The most distinctive residue in this site was an arginine on a helix of the target, an arginine decarboxylase from the TACK group of archaea. It offered a binder both a positive charge to pair with and a long hydrocarbon stem to lean against. No binding was measured, and every structure and outcome below was computed.

Target sequence: MRLVTVPKRAYIAAVSAEGETELNAFDNCLIKAGLPQVSLIKLTSILPPDIEITETPPEDLPLGANVPAIYDYVVSSESGEVISAAIAIGWTDKGPTLVAEYSGRGLNKRVAEERALLRLREMARARNSTILKYSLYSAEHRVEKCGCVLVIVAEIE

Starting design, an 82-residue minibinder: QEEESLITDEQFEKLKEFVKKIAKEKGMDPDKAVDYIAEEYEKGNYKDILFDLPAEELAGVLSRIYFILKLDKNGKVKKLSN

Predicted complex (target, then binder):
């Protein structure tokens, strides 16, 4: 299978932004996350065992590169509404590294984090595996005009 | 239109101590104690201790407590905010 790849490192970010439109707010999240010039290929929720996570944005991605990423986002144009997203990563004793993301309108990041953590536990239980360590990232945003919150784990190597 | 089922920091600490108590009393790992408490709550037990939360909100709060109690020294909560 020529399209089967196994990454070694992934970049993680949680950001929020405003825009003139909801699409512009999402694009501004990508810019703030340091991914202004790439196309994302949406992945589901699985990373290889022992994947290394970095918070340092990648520097040398070619213009228009296809970047596989686990991501979730929420947008809203309701002024004053709180929107949030969270992403949890769990390294397991056997099998893949698990990723659980959650986003929503009308909730703060504490709630988004809790829902992501619940999903992470459910994923580990379904695979009869034990989480050995974890990381949790989140952001929240109170909408002014058009807001977006994005959580992303992008495969960079 | 927005609504959050929030528990206070005081309520969270009480629930965390309750999970520890149940784990010790039943000889359970924290993961098992969390599941036990969630099941008992759905049966109508522990309402006086558990703040009458919707079940899905309680399950989330209990999941945070699980990670704190079992993995705190091995897991890191990272907060990336703008």
């Amino acid at each position: 299978m020529r399209l089967v790849t196994v990454p070694k490192r992934a970049y993680i970010a949680a950001v929020s932004a405003e825009g003139e439109t909801e699409l512009n707010a999402f694009d501004n999240c990508l810019i703030k996350a340091g991914l202004p010039q790439v196309s994302l290929i949406k992945l589901t929720s699985i990373l290889p065992p022992d994947i290394e996570i970095t918070e340092t944005p990648p520097e040398d991605l070619p213009l228009g590169a296809n970047v596989p990423a686990i991501y979730d986002y929420v947008v809203s144009s309701e002024s004053g509404e709180v929107i949030s997203a969270a992403i949890a990563i769990g390294w397991t004793d056997k099998g893949p590294t698990l990723v659980a993301e959650y986003s929503g309108r009308g909730l703060n990041k504490r709630v988004a984090e809790e829902r992501a953590l619940l999903r992470l536990r459910e994923m580990a239980r379904a695979r009869n595996s034990t989480i050995l360590k974890y990381s949790l990232y989140s952001a929240e945003h109170r909408v002014e005009k058009c807001g977006c919150v994005l959580v992303i784990v992008a495969e960079i190597e | 239109q927005e609504e959050e089922s929030l528990i206070t920091d005081e309520q969270f600490e009480k629930l965390k101590e309750f999970v520890k108590k149940i784990a010790k009393e039943k000889g359970m790992d924290p993961d098992k104690a969390v599941d036990y408490i969630a099941e008992e709550y759905e049966k109508g037990n522990y309402k006086d201790i558990l703040f009458d939360l919707p079940a899905e909100e309680l399950a989330g709060v209990l999941s945070r407590i699980y990670f704190i109690l079992k993995l705190d020294k091995n897991g890191k909560v990272k907060k990336l905010s703008n």

That arginine was Arg121. Throughout, residues numbered above 100 are the target's, and lower numbers are the binder's unless stated otherwise.

At the start, Asp31 and Asp35 on the binder's second helix formed salt bridges with Arg121. From the third helix, Ser63 hydrogen-bonded to it, while Tyr66 and Phe67 rested against it. Farther along the site, Glu57 paired with Arg115, and Arg64 with Glu113 and Glu114. Each mutant was built on the running best, initially this design.

## Mutant 1: Phe67Gln and Lys76Ile

Phe67Gln with Lys76Ile, set against the running best: predicted to be far worse. The mutant could not be placed reliably on the target. Phe67 had filled a largely hydrophobic patch formed by Leu117, Leu120, Ile131, Tyr134 and the stem of Arg121, whereas Lys76, in a loop, had only grazed Tyr134. A polar glutamine is a poor substitute for that ring, making it the likelier culprit, though the edits were not separated. Both were dropped.

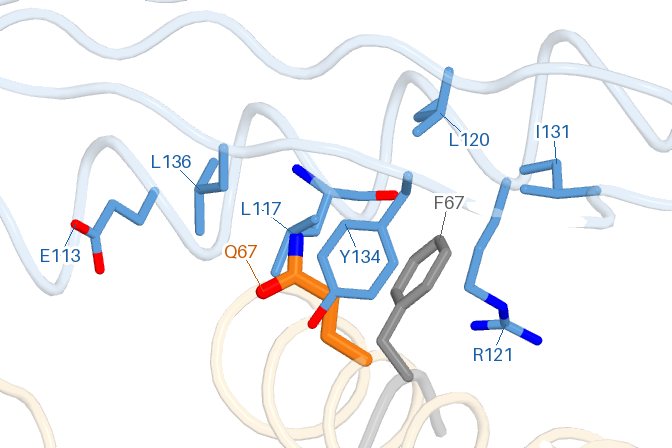
Phe67Gln laid onto the earlier pose near target Leu117, Leu120, Arg121, Ile131 and Tyr134, with the old side chain gray, the new one orange and the target's residues blue. The close-ups each come from a single predicted structure, whose polar contacts are dashed; the description keeps to bonds found in a majority of the models.

## Mutant 2: Glu3Tyr and Gly60Ala

With Glu3Tyr and Gly60Ala made, recognition of the target was predicted to improve. Glu3, in the N-terminal loop, had hardly reached Gly106, but Tyr3 lay against the target's Val82 and made a backbone hydrogen bond to Asn108. On the third helix, Ala60 fitted against Glu114 and Arg115, where glycine had made little contact. Both edits added nonpolar surface, and alanine also favors a helix, so either could have helped. The Asp31 salt bridge to Arg121 was lost, yet this became the running best.

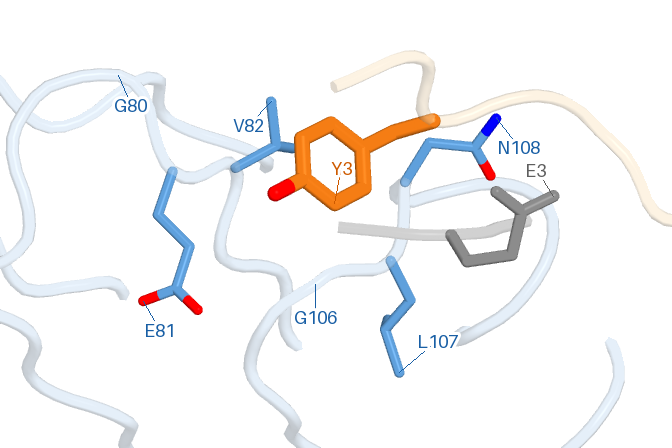
Glu3Tyr near target Val82, Gly106 and Asn108, with the old binder laid onto the new pose.

## Mutant 3: Arg64Lys and Phe67Ile

After Arg64Lys and Phe67Ile, the binder showed a large loss in computed affinity. No trustworthy binding arrangement emerged. Arg64 had bridged Glu113 and Glu114 while hydrogen-bonding to the backbone of Arg110. Lysine keeps the charge but lacks the branched head that serves several partners at once. Isoleucine similarly keeps position 67 hydrophobic but covers less area than a ring. Either shortfall could explain the result, and neither edit was kept.

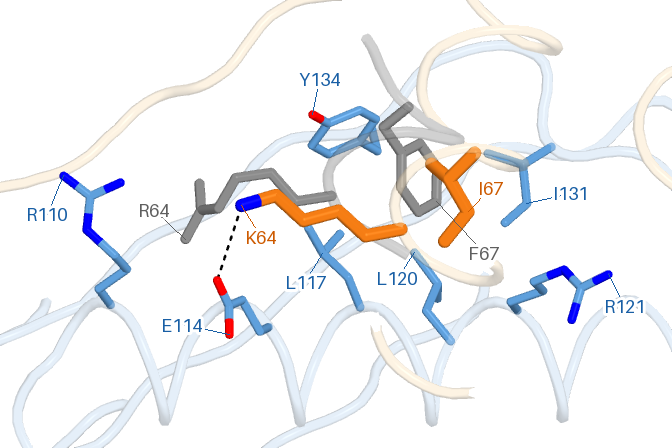
Arg64Lys and Phe67Ile near target Arg110, Glu114, Leu117, Arg121 and Tyr134.

## Mutant 4: Val34Leu and Glu57Gln

The prediction for Val34Leu plus Glu57Gln was severely impaired binding. Again the complex was too uncertain to read. Glutamine removed the charge that Glu57 had paired with Arg115. Val34, on the second helix, had only brushed Arg121, but a differently shaped leucine might have disturbed the binder's own packing. The blame could not be assigned, and the pair was discarded.

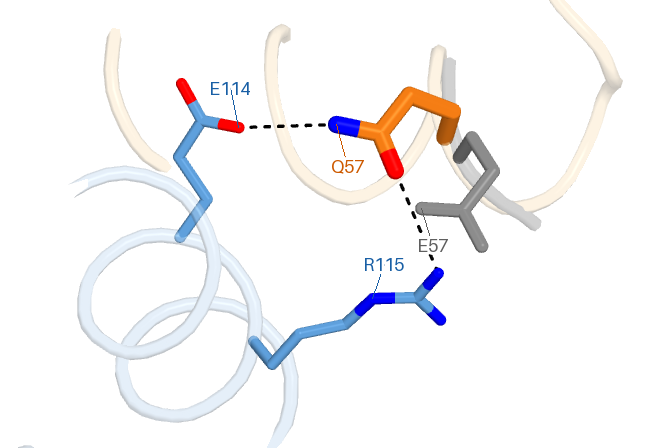
Glu57Gln near target Glu114 and Arg115.

## Mutant 5: Glu57Leu and Lys78Phe

Glu57Leu and Lys78Phe gave what was likely, by prediction, a poorer binder than the running best. Leu57 made no lasting contact in place of the Arg115 salt bridge. On the binder's C-terminal strand, Lys78 had skimmed Tyr134 and Ser135, and Phe78 merely skimmed Tyr134 and Leu136. Both new hydrophobic side chains thus seemed to find little to bury against. Asp72 gained a hydrogen bond to Tyr134, but the running best stood.

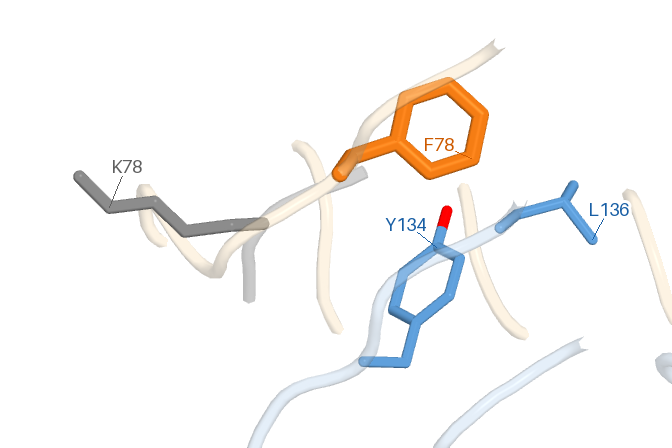
Lys78Phe near target Tyr134 and Leu136, with the old binder laid onto the new pose.

## Mutant 6: Leu80Glu and Ser81Ala

Leu80Glu with Ser81Ala, compared with the running best: about equivalent in the prediction. Both strand residues had been in faint contact around Leu136, and neither replacement kept it. Tyr3 also lost its backbone bond to Asn108. These side chains apparently contributed little at this stage, and the edits were not carried forward.

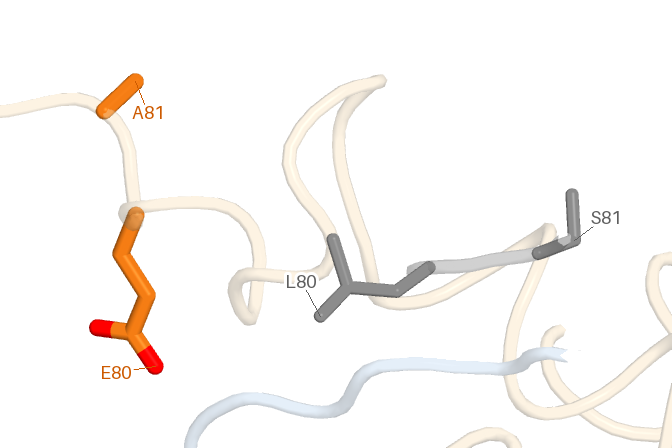
Leu80Glu and Ser81Ala, with the old binder laid onto the new pose and no target residue close enough to draw.

## Mutant 7: Leu15Ile

Once Leu15Ile was made, recognition of the target was expected to deteriorate sharply. Neither side chain at this position on the first helix held any contact with the target, so the effect was presumably indirect. Isoleucine branches close to the backbone and may have shifted how the helices fitted together. Tyr3 lost its bond to Asn108, Arg64 lost its bond to the Arg110 backbone, and Leu117 touched Arg64 instead of Ser63. Leu15 stayed.

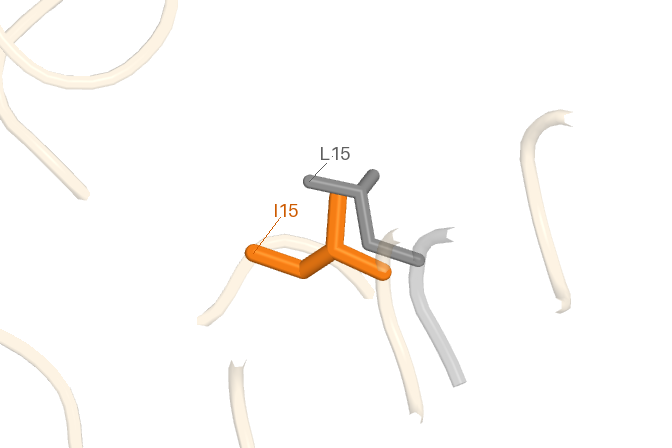
Leu15Ile, with no target residue close enough to draw.

## Mutant 8: Lys79Arg

After Lys79Arg, the binder's predicted affinity was about level with the running best. Lys79 had been at the fringe of Leu136, while Arg79 hydrogen-bonded to Tyr134, as did Asp72. Asn82 also bonded to the backbones of the target's Ala14 and Ser138. The extra bonds brought no clear benefit, perhaps because exposed polar groups are already well satisfied by water. The edit was left out.

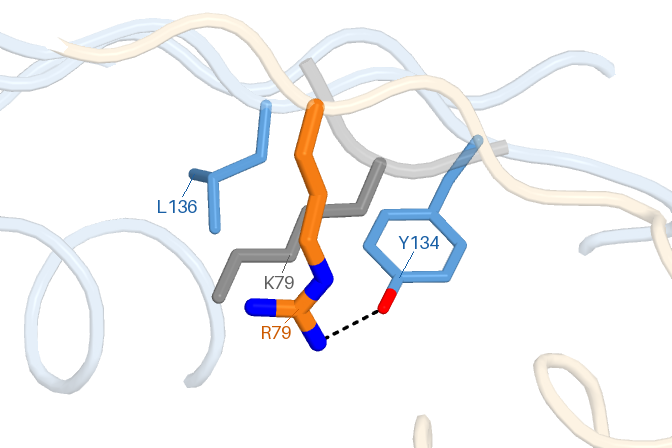
Lys79Arg near target Tyr134 and Leu136, with the old binder laid onto the new pose.

## Mutant 9: Val77Ser

For Val77Ser, the computed result was improved binding to the target. Valine and serine both sat against Tyr134, so the local contact did not explain it. Farther down the strand, Ser81 met Lys109, and Asn82 bonded to the backbones of the target's Ala14 and Ser138. The smaller side chain may have let the strand settle closer, although the same Asn82 bonds had appeared without benefit in mutant 8. Ser77 joined Tyr3 and Ala60 in the running best.

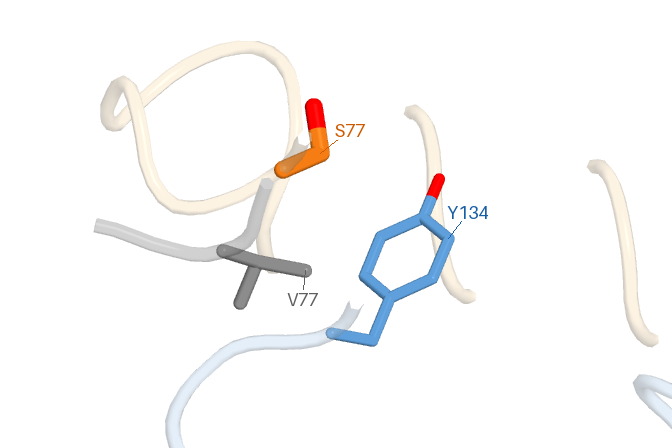
Val77Ser beside target Tyr134, with the old binder laid onto the new pose.

## Mutant 10: Lys76Tyr and Lys79Arg

Lys76Tyr with Lys79Arg made for a far poorer predicted binder than the running best. Tyr76 retained the lysine's contact with Lys133 and its backbone bond to Tyr134, while position 79 moved from Tyr134 to Leu136. Elsewhere, Leu6 left Val111, Leu117 again exchanged Ser63 for Arg64, and Arg64 lost the Arg110 backbone. Lys79Arg alone had been neutral, which cast suspicion on Tyr76, but that was before Ser77 was in place. Neither edit was adopted.

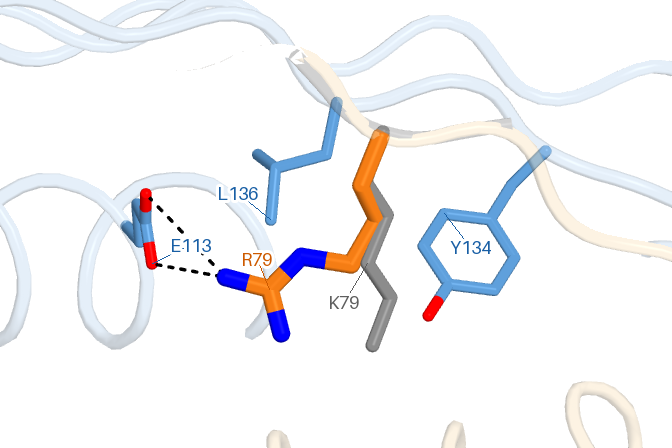
Lys79Arg near target Glu113, Tyr134 and Leu136.

## Mutant 11: Leu71His and Lys76Tyr

Leu71His with Lys76Tyr, versus the running best: computed to be much worse. Leu71, on the third helix, had nestled against Ile131, Leu132 and Tyr134. His71 still touched the last two but met Ile131 through a hydrogen bond to its backbone, placing a polar ring on a greasy surface. Tyr76 turned toward Tyr134 and Leu136, giving up Lys133 and the backbone bond to Tyr134.

Leu80 and Asn82 also lost bonds to the target's backbone, suggesting a loosened strand, and Leu6 left Val111. The pair was rejected. Every mutant replacing Lys76 so far had fared badly, though always with a second edit.

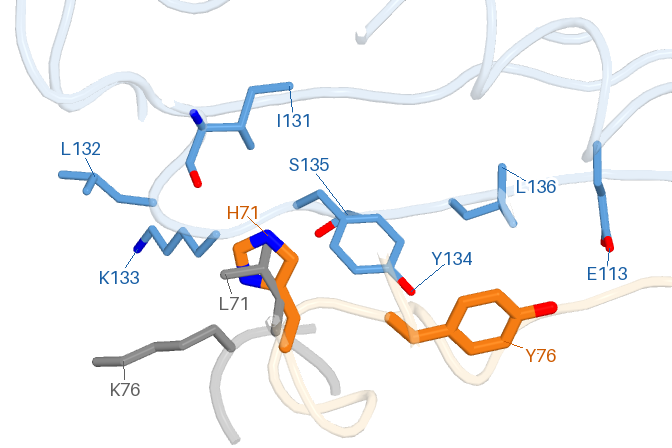
Leu71His and Lys76Tyr near target Ile131, Leu132, Lys133, Tyr134 and Leu136.

## Mutant 12: Val61Ile

With Val61Ile in place, recognition of the target was predicted to weaken. Both side chains only grazed Glu114, and the main changes were distant: Leu80 lost its backbone pairing with Leu136, Ser81 left Lys109, and Asn82 let go of the target's Ala14. The extra carbon may have nudged the third helix and, with it, the strand. Val61 was retained.

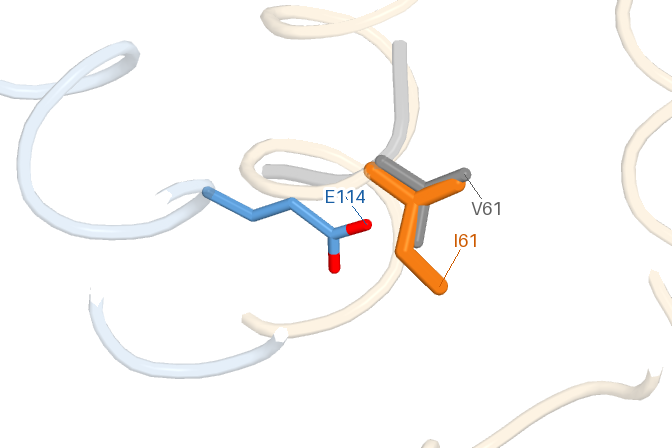
Val61Ile beside target Glu114.

## Mutant 13: Glu57Asn

After Glu57Asn, the binder showed rough parity with the running best in modelled affinity. The short, neutral asparagine scarcely reached Arg115, so the salt bridge was gone. Tyr3 left Gly106, but Glu4 gained a backbone bond there and Ser81 hydrogen-bonded to Lys109. The bridge was therefore dispensable in this design, and its loss alone may not explain mutants 4 and 5. The running best kept Glu57.

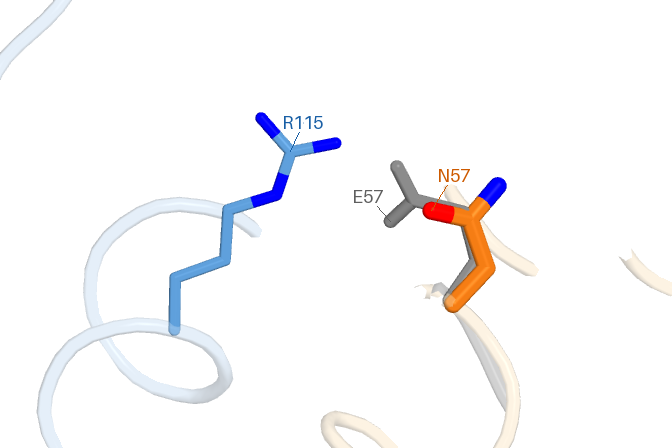
Glu57Asn beside target Arg115.

## Mutant 14: Asp31Glu and Ala60Glu

The computed outcome of Asp31Glu plus Ala60Glu was heavily impaired binding. Position 31 remained marginal to Arg121. Glu60 formed a salt bridge with Arg115, but it also brought its negative charge close to Glu114, where alanine had fitted without conflict. Glu57 lost its own bridge to Arg115, Ser63 left Leu117, and Leu6 left Val111. Crowding and repulsion at position 60 were the more plausible cause, though this was not isolated. Both edits were dropped.

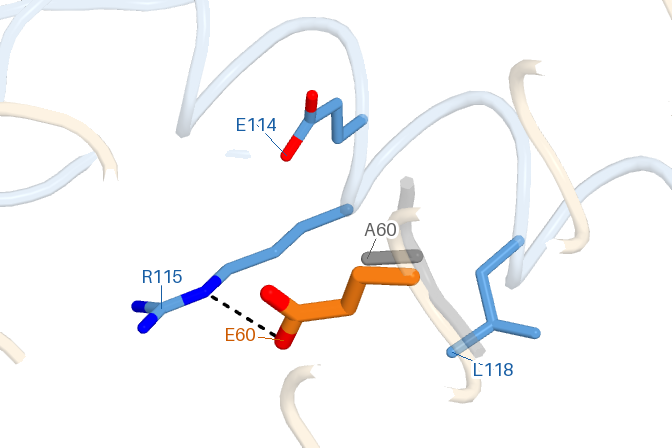
Ala60Glu near target Glu114, Arg115 and Leu118.

## Mutant 15: Leu6Glu and Val34Ile

Leu6Glu with Val34Ile was predicted to bind about on par with the running best. In the N-terminal loop, position 6 traded a hydrophobic contact with Val111 for a hydrogen bond to Asn108. Ile34 made fuller contact with Arg121 than valine had, the Asp31 salt bridge returned, and Glu56 replaced Glu57 as the partner of Arg115. These exchanges seemed to cancel, and neither edit was taken forward.

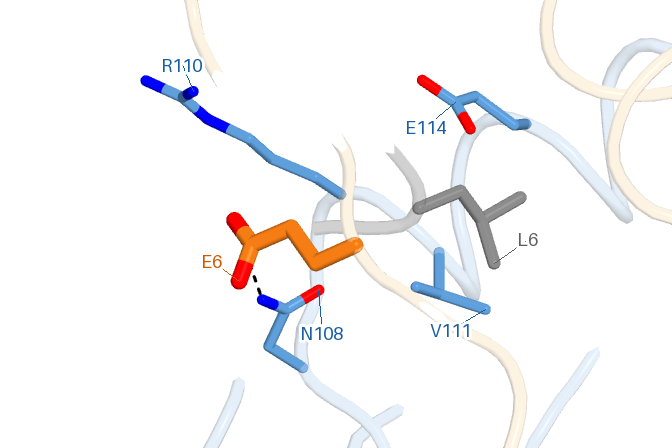
Leu6Glu near target Asn108, Arg110, Val111 and Glu114.

## Mutant 16: Gln1Asn and Leu6Ser

Gln1Asn with Leu6Ser, against the running best: predicted to be better. Gln1 had only brushed the target's Val82 and Arg142, whereas Asn1 hydrogen-bonded to the backbone of the target's Ser79 and lay against its Gly80. Ser6 gave up the leucine's contact with Val111 and hydrogen-bonded to Glu114. Between them, Tyr3 settled against Asn108, and Glu4 met Leu107 and paired with the Gly106 backbone. Short polar side chains seemed to seat the loop more closely, though the credit could not be divided. Both edits were kept.

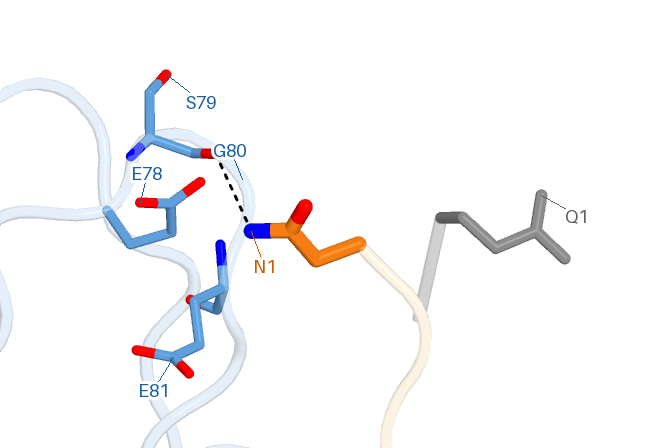
Gln1Asn near target Glu78, Ser79, Gly80 and Glu81, with the old binder laid onto the new pose.

## The final design and the target's preferences

Mutant 16 was the overall best, carrying Gln1Asn, Glu3Tyr, Leu6Ser, Gly60Ala and Val77Ser. It was predicted to bind far better than the starting design, with a confidently modelled interface.

Final sequence: NEYESSITDEQFEKLKEFVKKIAKEKGMDPDKAVDYIAEEYEKGNYKDILFDLPAEELAAVLSRIYFILKLDKNGKSKKLSN

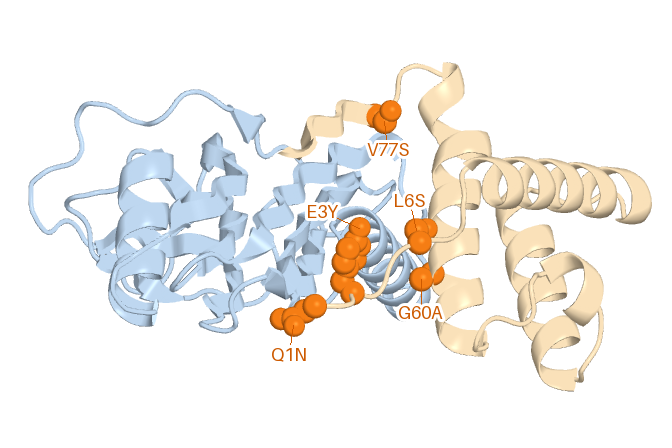
The whole final complex, with the target pale blue, the binder pale orange and the side chains that differ from the start as orange spheres.

The predictions favored a third helix with an aromatic Phe67 and a hydrophobic Leu71 covering the patch around Leu117, Leu120, Ile131 and Tyr134. They also favored arginine at 64, facing Glu113 and Glu114, and a small, uncharged alanine at 60. Evidence for all of these came from paired edits. Arg121 remained surrounded by Asp35, Ser63 and Tyr66, which were never varied, while the salt bridges from Asp31 and Glu57 were less important.

At the edges, the predictions favored close backbone contact. The N-terminal loop did best with tyrosine at 3 and short polar residues at 1 and 6, running along Gly106 to Asn108. The C-terminal segment, with Lys76 retained and a small serine at 77, paired with the target's strand from Tyr134 to Glu140.

The changes to avoid, on these predictions, were replacing the ring at 67, putting a polar residue at 71, setting an acid at 60 beside Glu114, and using bulky hydrophobic or aromatic residues at 76 and 78. Even the conservative swaps to isoleucine at 15 and 61 were disfavored, although those positions made little or no contact with the target.